Fitting a two-helix minibinder to a Knr4/Smi1-like protein

A tryptophan stands out on the strands of this site, among arginines, leucines and a glutamate-rich loop. The target is a Knr4/Smi1-like domain-containing protein from Archangiaceae, and the binder has 65 residues. Every structure and binding effect here is predicted, and none is measured.

Target sequence: MSTRILDDLGPLATSALDDAEQQLGVRLPADYRAFMLQHNGGRPEPDRFDISWQASQAAAAAGKSSLLSWFFSIYEEREENLLVANRVDFRGRLPSGTVAIGRDPGGNLLLLRTTGSRVGEVLYWLREMEAEEGTTPTEDNVGFVADSFDDFLANRLH

Starting binder: MRRRSRREERRRERRRERRRRELVRDLRYGIRGLYARLRNPNITPESEAEYIEMIEELIAKLRRA

Computed backbone of the complex, before any changes:
């Protein structure tokens, strides 16, 4: 079963994506870049995914699955906006080396790892258990979703 | 340990309130998106039940926010 992307904004210019990377201060994984160039956000069908938590995490009791409401877009509106999410709403709240790329209905985030040996890893950020304001964000509230964005779309949605 | 100044405490309170308002906004938007999914004429009974359950959960979360 292949994943469809619904309500996408359609092709995105390479220059717009490059500009977004510069504003975010990151290099995005190639598979996610390809998705953004083709779709510029949208919502997947099917839309449900499982979350793997370490047994030591308090978040393990919070739930083992969610659904993706929206992959963020680069565009003029504030809502579901990749740049707004990362530079304004969640600035300073996410683990180092991650970028928020989507959200679930509860306002939790799908993250993409952009640095280190696990670049491309897709993660789930549980908002209700985020670190206290004014402290350095940790991964205590972060669960594993997929090894890469392509793995997420091809194998993790059901 | 060092106690926070009154100015610092007011700043922390303003930031907490902003985050609360952000959460409320995001929950409302998420609920609206779930209702939109319920309007799909091809929705399955299984998906319908799941979206309704999620809506109820988010509404409860709004009441606690």
């Amino acid at each position: 079963m292949s994943t469809r992307i619904l309500d996408d904004l359609g092709p995105l210019a390479t220059s717009a994506l490059d500009d977004a990377e510069q504003q975010l201060g990151v290099r995005l994984p190639a598979d996610y870049r390809a998705f953004m160039l083709q779709h510029n956000g949208g919502r997947p069908e099917p839309d449900r995914f499982d979350i793997s938590w370490q047994a030591s995490q308090a978040a393990a009791a919070a739930g083992k699955s969610s659904l993706l409401s929206w992959f963020f877009s680069i565009y003029e509106e504030r809502e579901e906006n990749l740049l707004v999410a990362n530079r304004v709403d969640f600035r300073g709240r996410l683990p180092s080396g991650t970028v928020a790329i989507g959200r679930d209905p509860g306002g939790n985030l799908l993250l993409l790892r952009t640095t280190g040996s696990r670049v491309g890893e897709v993660l789930y950020w549980l908002r209700e258990m985020e670190a206290e304001e004014g402290t350095t964000p940790t991964e205590d509230n972060v669960g594993f979703v997929a090894d890469s964005f392509d793995d997420f779309l091809a194998n993790r949605l059901h | 340990m060092r106690r926070r100044s009154r100015r610092e405490e007011r700043r922390r309170e303003r930031r907490r309130e902003r985050r609360r308002r952000e959460l409320v906004r995001d929950l409302r938007y998420g609920i609206r998106g779930l209702y939109a999914r319920l309007r799909n004429p091809n929705i399955t009974p299984e998906s319908e039940a799941e979206y309704i359950e999620m809506i109820e959960e988010l509404i409860a979360k709004l009441r606690r926010a």

The binder's first helix runs from the target's acidic loop, around Glu133, past Arg127 and Pro105 toward Trp70. Its second helix covers the target's Arg48 and Leu67. Each mutant is built on the template, meaning the best design so far, and compared with it.

Our model suggests that Tyr51Leu hinders recognition of the target. On the second helix, the tyrosine hydrogen-bonds to the target's Asp47 and rests against its Leu67. Leucine has no hydroxyl and only grazes Leu67, so it probably does neither job well.

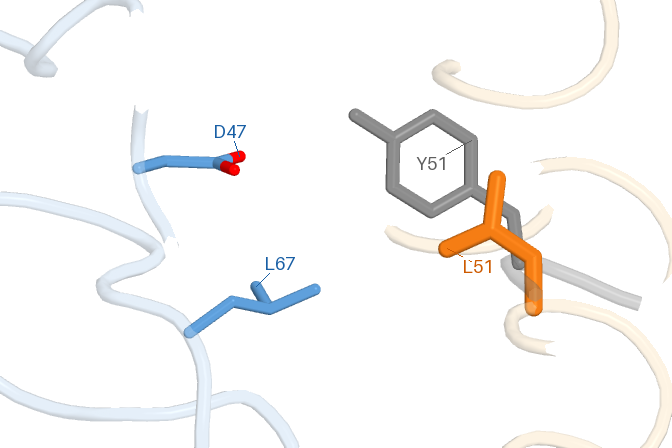
Tyr51Leu near the target's Asp47 and Leu67, with the old side chain gray, the new one orange and target residues blue. Dashes in these pictures mark polar contacts in a single prediction; some don't hold up in repeat predictions, and the text doesn't count them.

Glu22Asp/Leu34Phe is predicted to reduce affinity sharply, and the mutant cannot be placed reliably. In the template's first helix, Glu22 forms a salt bridge with the target's Arg93, and Leu34 lies against its Pro105. A shorter acid may fall short, or a bulkier ring may crowd the proline.

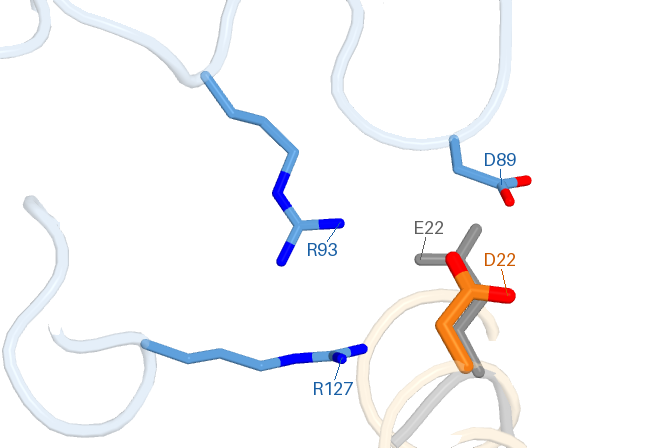
Glu22Asp, laid onto the earlier design's pose, with the target's Asp89, Arg93 and Arg127.

The thing to know about Arg4Leu/Gly33Leu is that it strengthens the modelled interaction, so it becomes the template. Position 4 has no lasting contact either way, while Leu33 brushes the target's Ser69 and Trp70, which glycine did not. Binder Arg16 also gains a salt bridge to target Glu132. Leucine may add greasy surface and steady the first helix, though neither edit is tested alone.

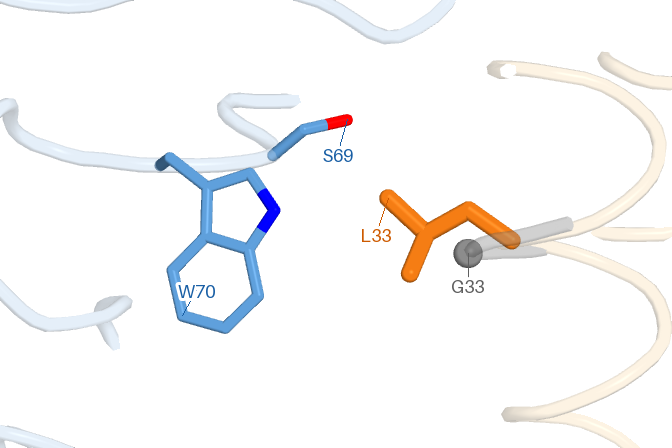
Gly33Leu beside the target's Ser69 and Trp70.

Our model suggests that Arg19Lys/Gly30Asp/Glu50Gln badly hinders recognition. Lys19 keeps the salt bridges to the target's Glu130 and Glu133, but loses arginine's close packing and its hydrogen bond to the Ala131 backbone. Asp30 pairs with target Arg103 as binder Tyr29 loses contact with it, and Gln50 stays against target Arg48. Keeping charge pairs and adding another is apparently not enough.

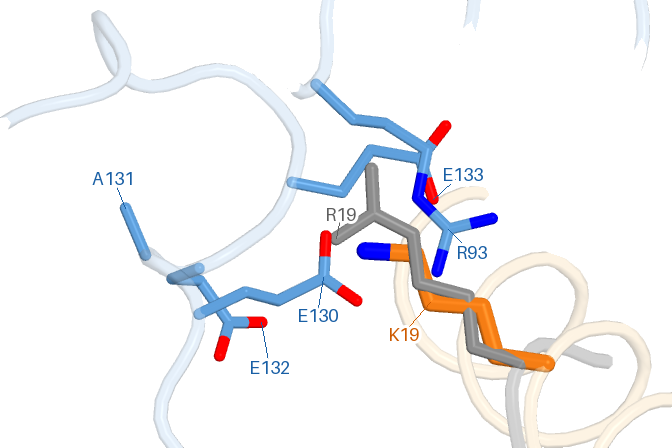
Arg19Lys with the target's Arg93 and Glu130 through Glu133.

Arg15Ala is predicted to enhance affinity and is carried forward. Alanine still touches the target's Glu133 but gives up arginine's salt bridge, so the contacts do not explain the gain. Perhaps this arginine-crowded helix benefits from less self-repulsion.

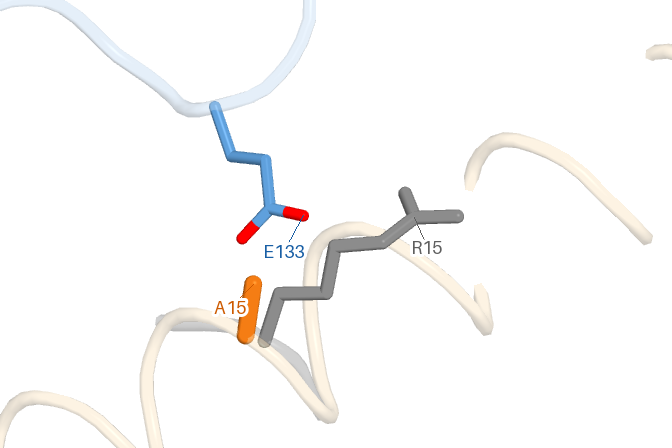
Arg15Ala next to the target's Glu133.

Arg18Lys/Pro45Thr leaves the computed interaction about the same, and the template stays. Lysine drops the salt bridge from Arg18 to the target's Glu133, and position 45, early in the second helix, is out of contact before and after. That bridge looks dispensable.

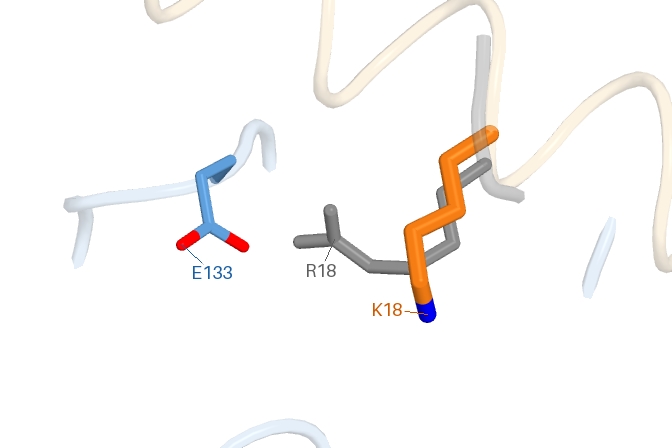
Arg18Lys and the target's Glu133.

Our model suggests that Arg3Gly/Glu50Val hardly affects recognition, so it is not kept. Position 3 stays clear of the target. Glu50 pairs with the target's Arg48 but sits near its like-charged Asp47, whereas valine nestles against Arg48 and Leu67. Losing both attraction and repulsion while adding nonpolar contact may be an even trade.

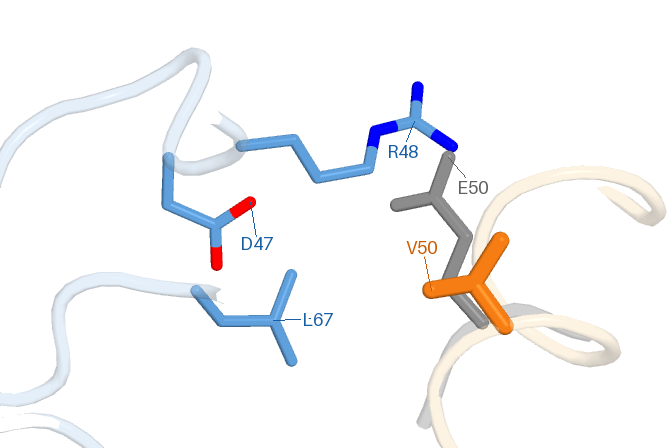
Glu50Val among the target's Asp47, Arg48 and Leu67.

Asn42Gly/Thr44Ala is predicted to roughly preserve affinity, and the template is unchanged. Both positions lie in the loop between the binder's helices, and neither the old nor the new residues hold on to the target.

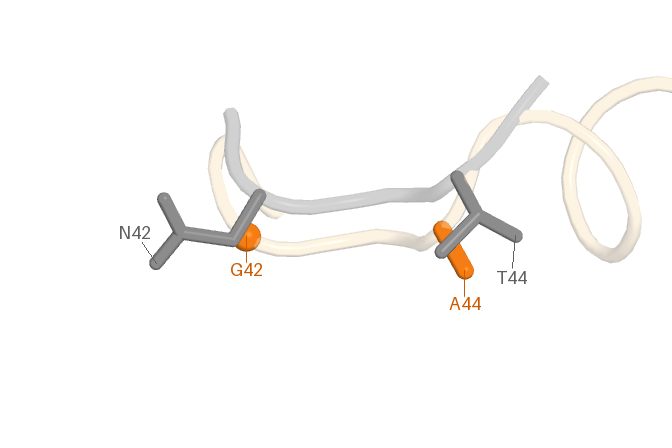
Asn42Gly/Thr44Ala, with no target residue close enough to draw.

Gly30His/Leu33Asn/Leu34Asn greatly weakens the modelled interaction. His30 presses against the target's Arg103, Gly106 and Gly107. Asn33 trades light contact with target Trp70 for a hydrogen bond to Arg103, and Asn34 bonds to the Pro105 backbone. Meanwhile, binder Tyr29 loses its hold on Trp70 and Arg103. The new polar bonds may not repay the cost of shedding water and giving up the leucines.

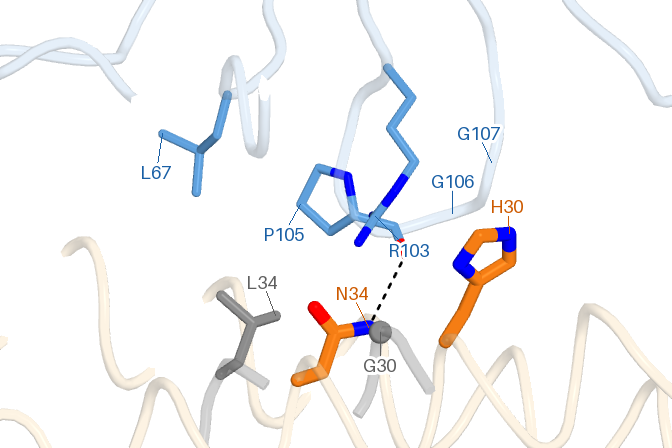
Gly30His and Leu34Asn with the target's Leu67, Arg103 and Pro105 through Gly107.

Our model suggests that Arg19Asp/Glu22Gln/Leu34Lys severely hinders recognition, leaving no dependable bound structure. Each edit is a plausible culprit. Asp19 brings negative charge toward the target's Glu130 and Glu133, Gln22 lacks the charge that paired with its Arg93 and Arg127, and Lys34 puts a charge where leucine covered its Pro105.

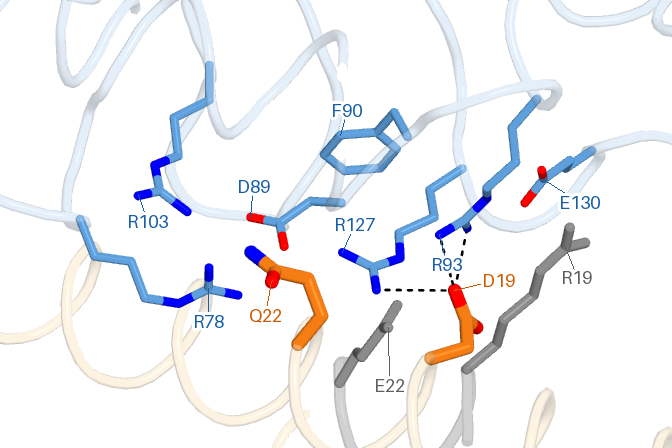
Arg19Asp and Glu22Gln with nearby target residues, including Arg93, Arg127 and Glu130.

Glu50Val alone is predicted to leave affinity about level, and it is not adopted. Valine again exchanges the salt bridge for nonpolar contact with the target's Arg48 and Leu67. Binder Glu46 now pairs with Arg48, which may help compensate.

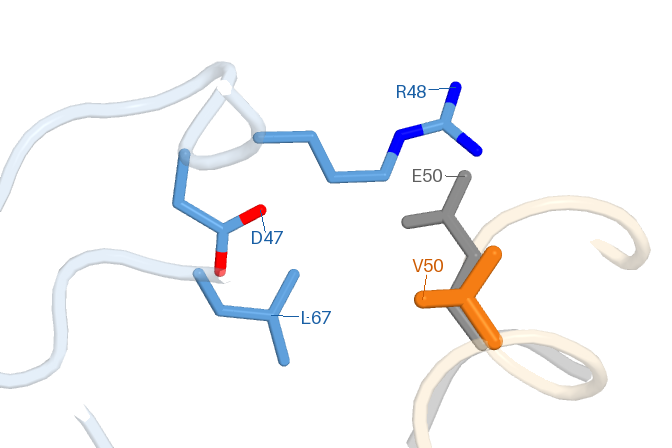
Glu50Val on its own, with the target's Asp47, Arg48 and Leu67.

The thing to know about Arg37Ser is that it drastically weakens the predicted interaction. Late in the first helix, Arg37 lies along the target's Arg43, despite their like charges, and hydrogen-bonds to the Ser69 backbone. With serine, the binder finds no convincing placement. Arginine's long reach and flat, hydrogen-bonding tip probably anchor this end.

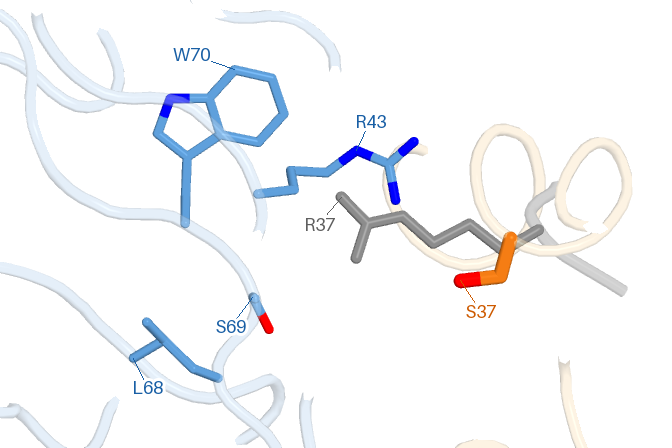
Arg37Ser near the target's Arg43, Leu68, Ser69 and Trp70.

Our model suggests that Tyr51Glu strongly hinders recognition. Glutamate keeps neither the hydrogen bond to the target's Asp47 nor the contact with its Leu67, and binder Arg37 shifts from target Arg43 toward those residues. Like leucine, glutamate lacks the ring and hydroxyl, and its charge probably repels Asp47 as well.

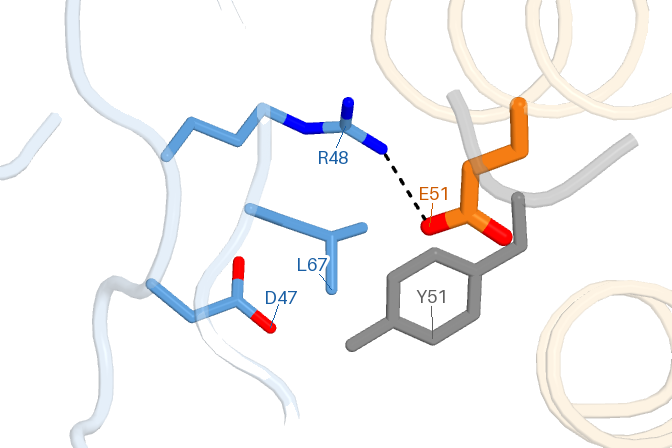
Tyr51Glu with the target's Asp47, Arg48 and Leu67.

Ala15Lys/Asp26Asn/Arg37His is predicted to cut affinity steeply. Lys15 restores a salt bridge to the target's Glu133. Asn26 loses the one to Arg127 and hydrogen-bonds to Arg103 instead, while His37 only skims Arg43 and misses the Ser69 backbone. The result fits a need for arginine at 37, but the edits cannot be separated.

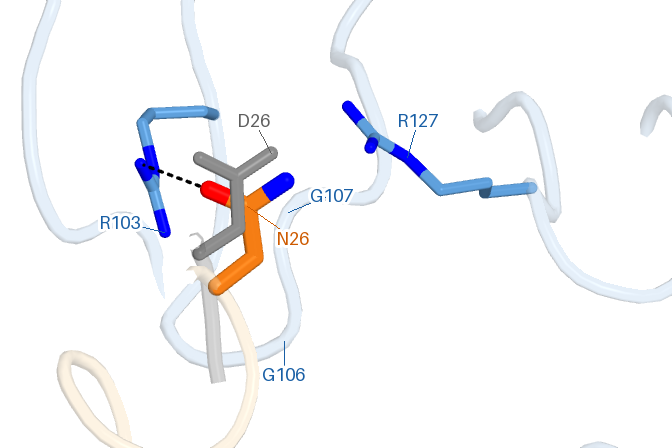
Asp26Asn among the target's Arg103, Gly106, Gly107 and Arg127.

Leu23Tyr/Ser47Thr/Glu50Val strengthens the modelled interaction and becomes the template. Tyr23 keeps leucine's contact with the target's Arg127 and extends to Glu128, adding a hydrogen bond. Thr47, like the serine before it, stays off the target, and Val50 meets its Arg48 and Leu67. Binder Leu33 also settles against target Trp70. Since Glu50Val alone was neutral, tyrosine is an appealing explanation, though an unproven one.

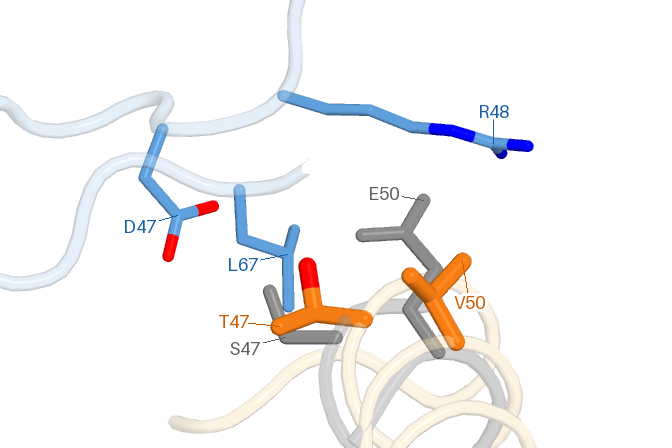
Glu50Val and Ser47Thr with the target's Asp47, Arg48 and Leu67.

Our model suggests that Val50Asp/Met54Gly has little effect on recognition, so the template stands. Asp50 forms a salt bridge with the target's Arg48 and still touches Leu67, while glycine abandons methionine's contacts with Leu67 and Pro105. The edits may offset each other, or both positions may be forgiving.

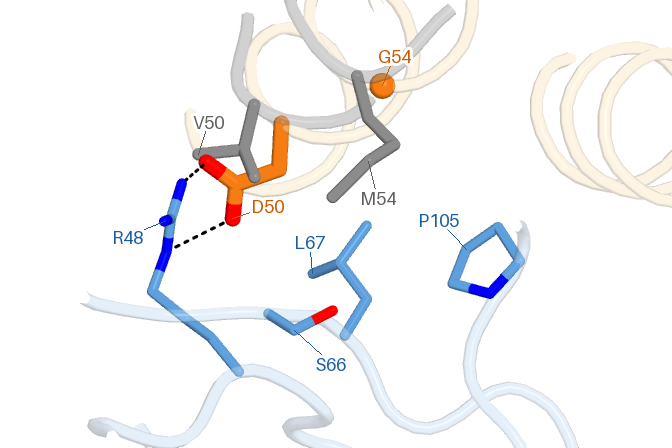
Val50Asp/Met54Gly with the target's Arg48, Ser66, Leu67 and Pro105.

Leu27Asn is predicted to keep affinity much as it is, and it is not retained. Leucine sits against the target's Gly106, whereas asparagine only just reaches Pro105 and Gly106. This first-helix contact seems to contribute little.

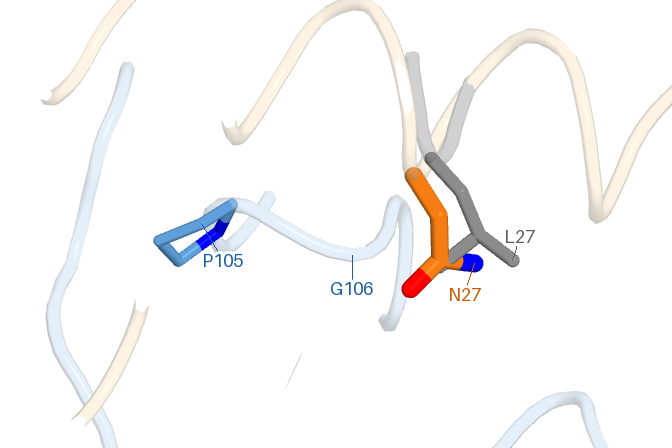
Leu27Asn beside the target's Pro105 and Gly106.

Tyr23His leaves the computed interaction essentially alone, so tyrosine stays. Histidine still lies against the target's Arg127 and Glu128 but loses the hydrogen bond. A ring spanning those side chains may matter more than the hydroxyl.

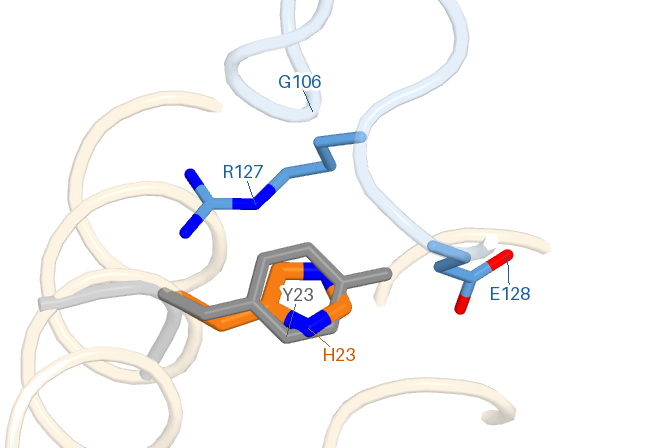
Tyr23His with the target's Gly106, Arg127 and Glu128.

The best design overall carries Arg4Leu/Arg15Ala/Leu23Tyr/Gly33Leu/Ser47Thr/Glu50Val. It is predicted to bind far better than the starting design, with a confidently modelled interface.

Final binder: MRRLSRREERRRERARERRRREYVRDLRYGIRLLYARLRNPNITPETEAVYIEMIEELIAKLRRA

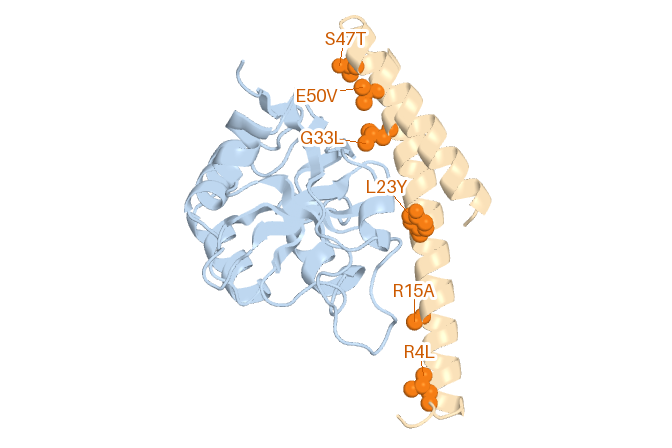
The final complex, with the target pale blue, the binder pale orange and side chains that differ from the start as orange spheres.

The predictions most clearly favor keeping binder Arg37, against the target's Arg43 and Ser69 backbone, and binder Tyr51, against its Asp47 and Leu67. Combined edits give less direct support for the rest of the first helix: arginine at 19 for the acidic loop, acids at 22 and 26 for the target's Arg93, Arg103 and Arg127, a ring at 23, and leucines at 33 and 34 over its Trp70 and Pro105. Alanine is favored over arginine at binder position 15, while 27, 50 and the connecting loop look tolerant.

The changes to avoid, by these predictions, are a short side chain at 37, an acid or leucine at 51, and a polar makeover of positions 30, 33 and 34. Extra salt bridges are no guarantee of better modelled binding, and the favored design pairs well-placed charges with close nonpolar contact.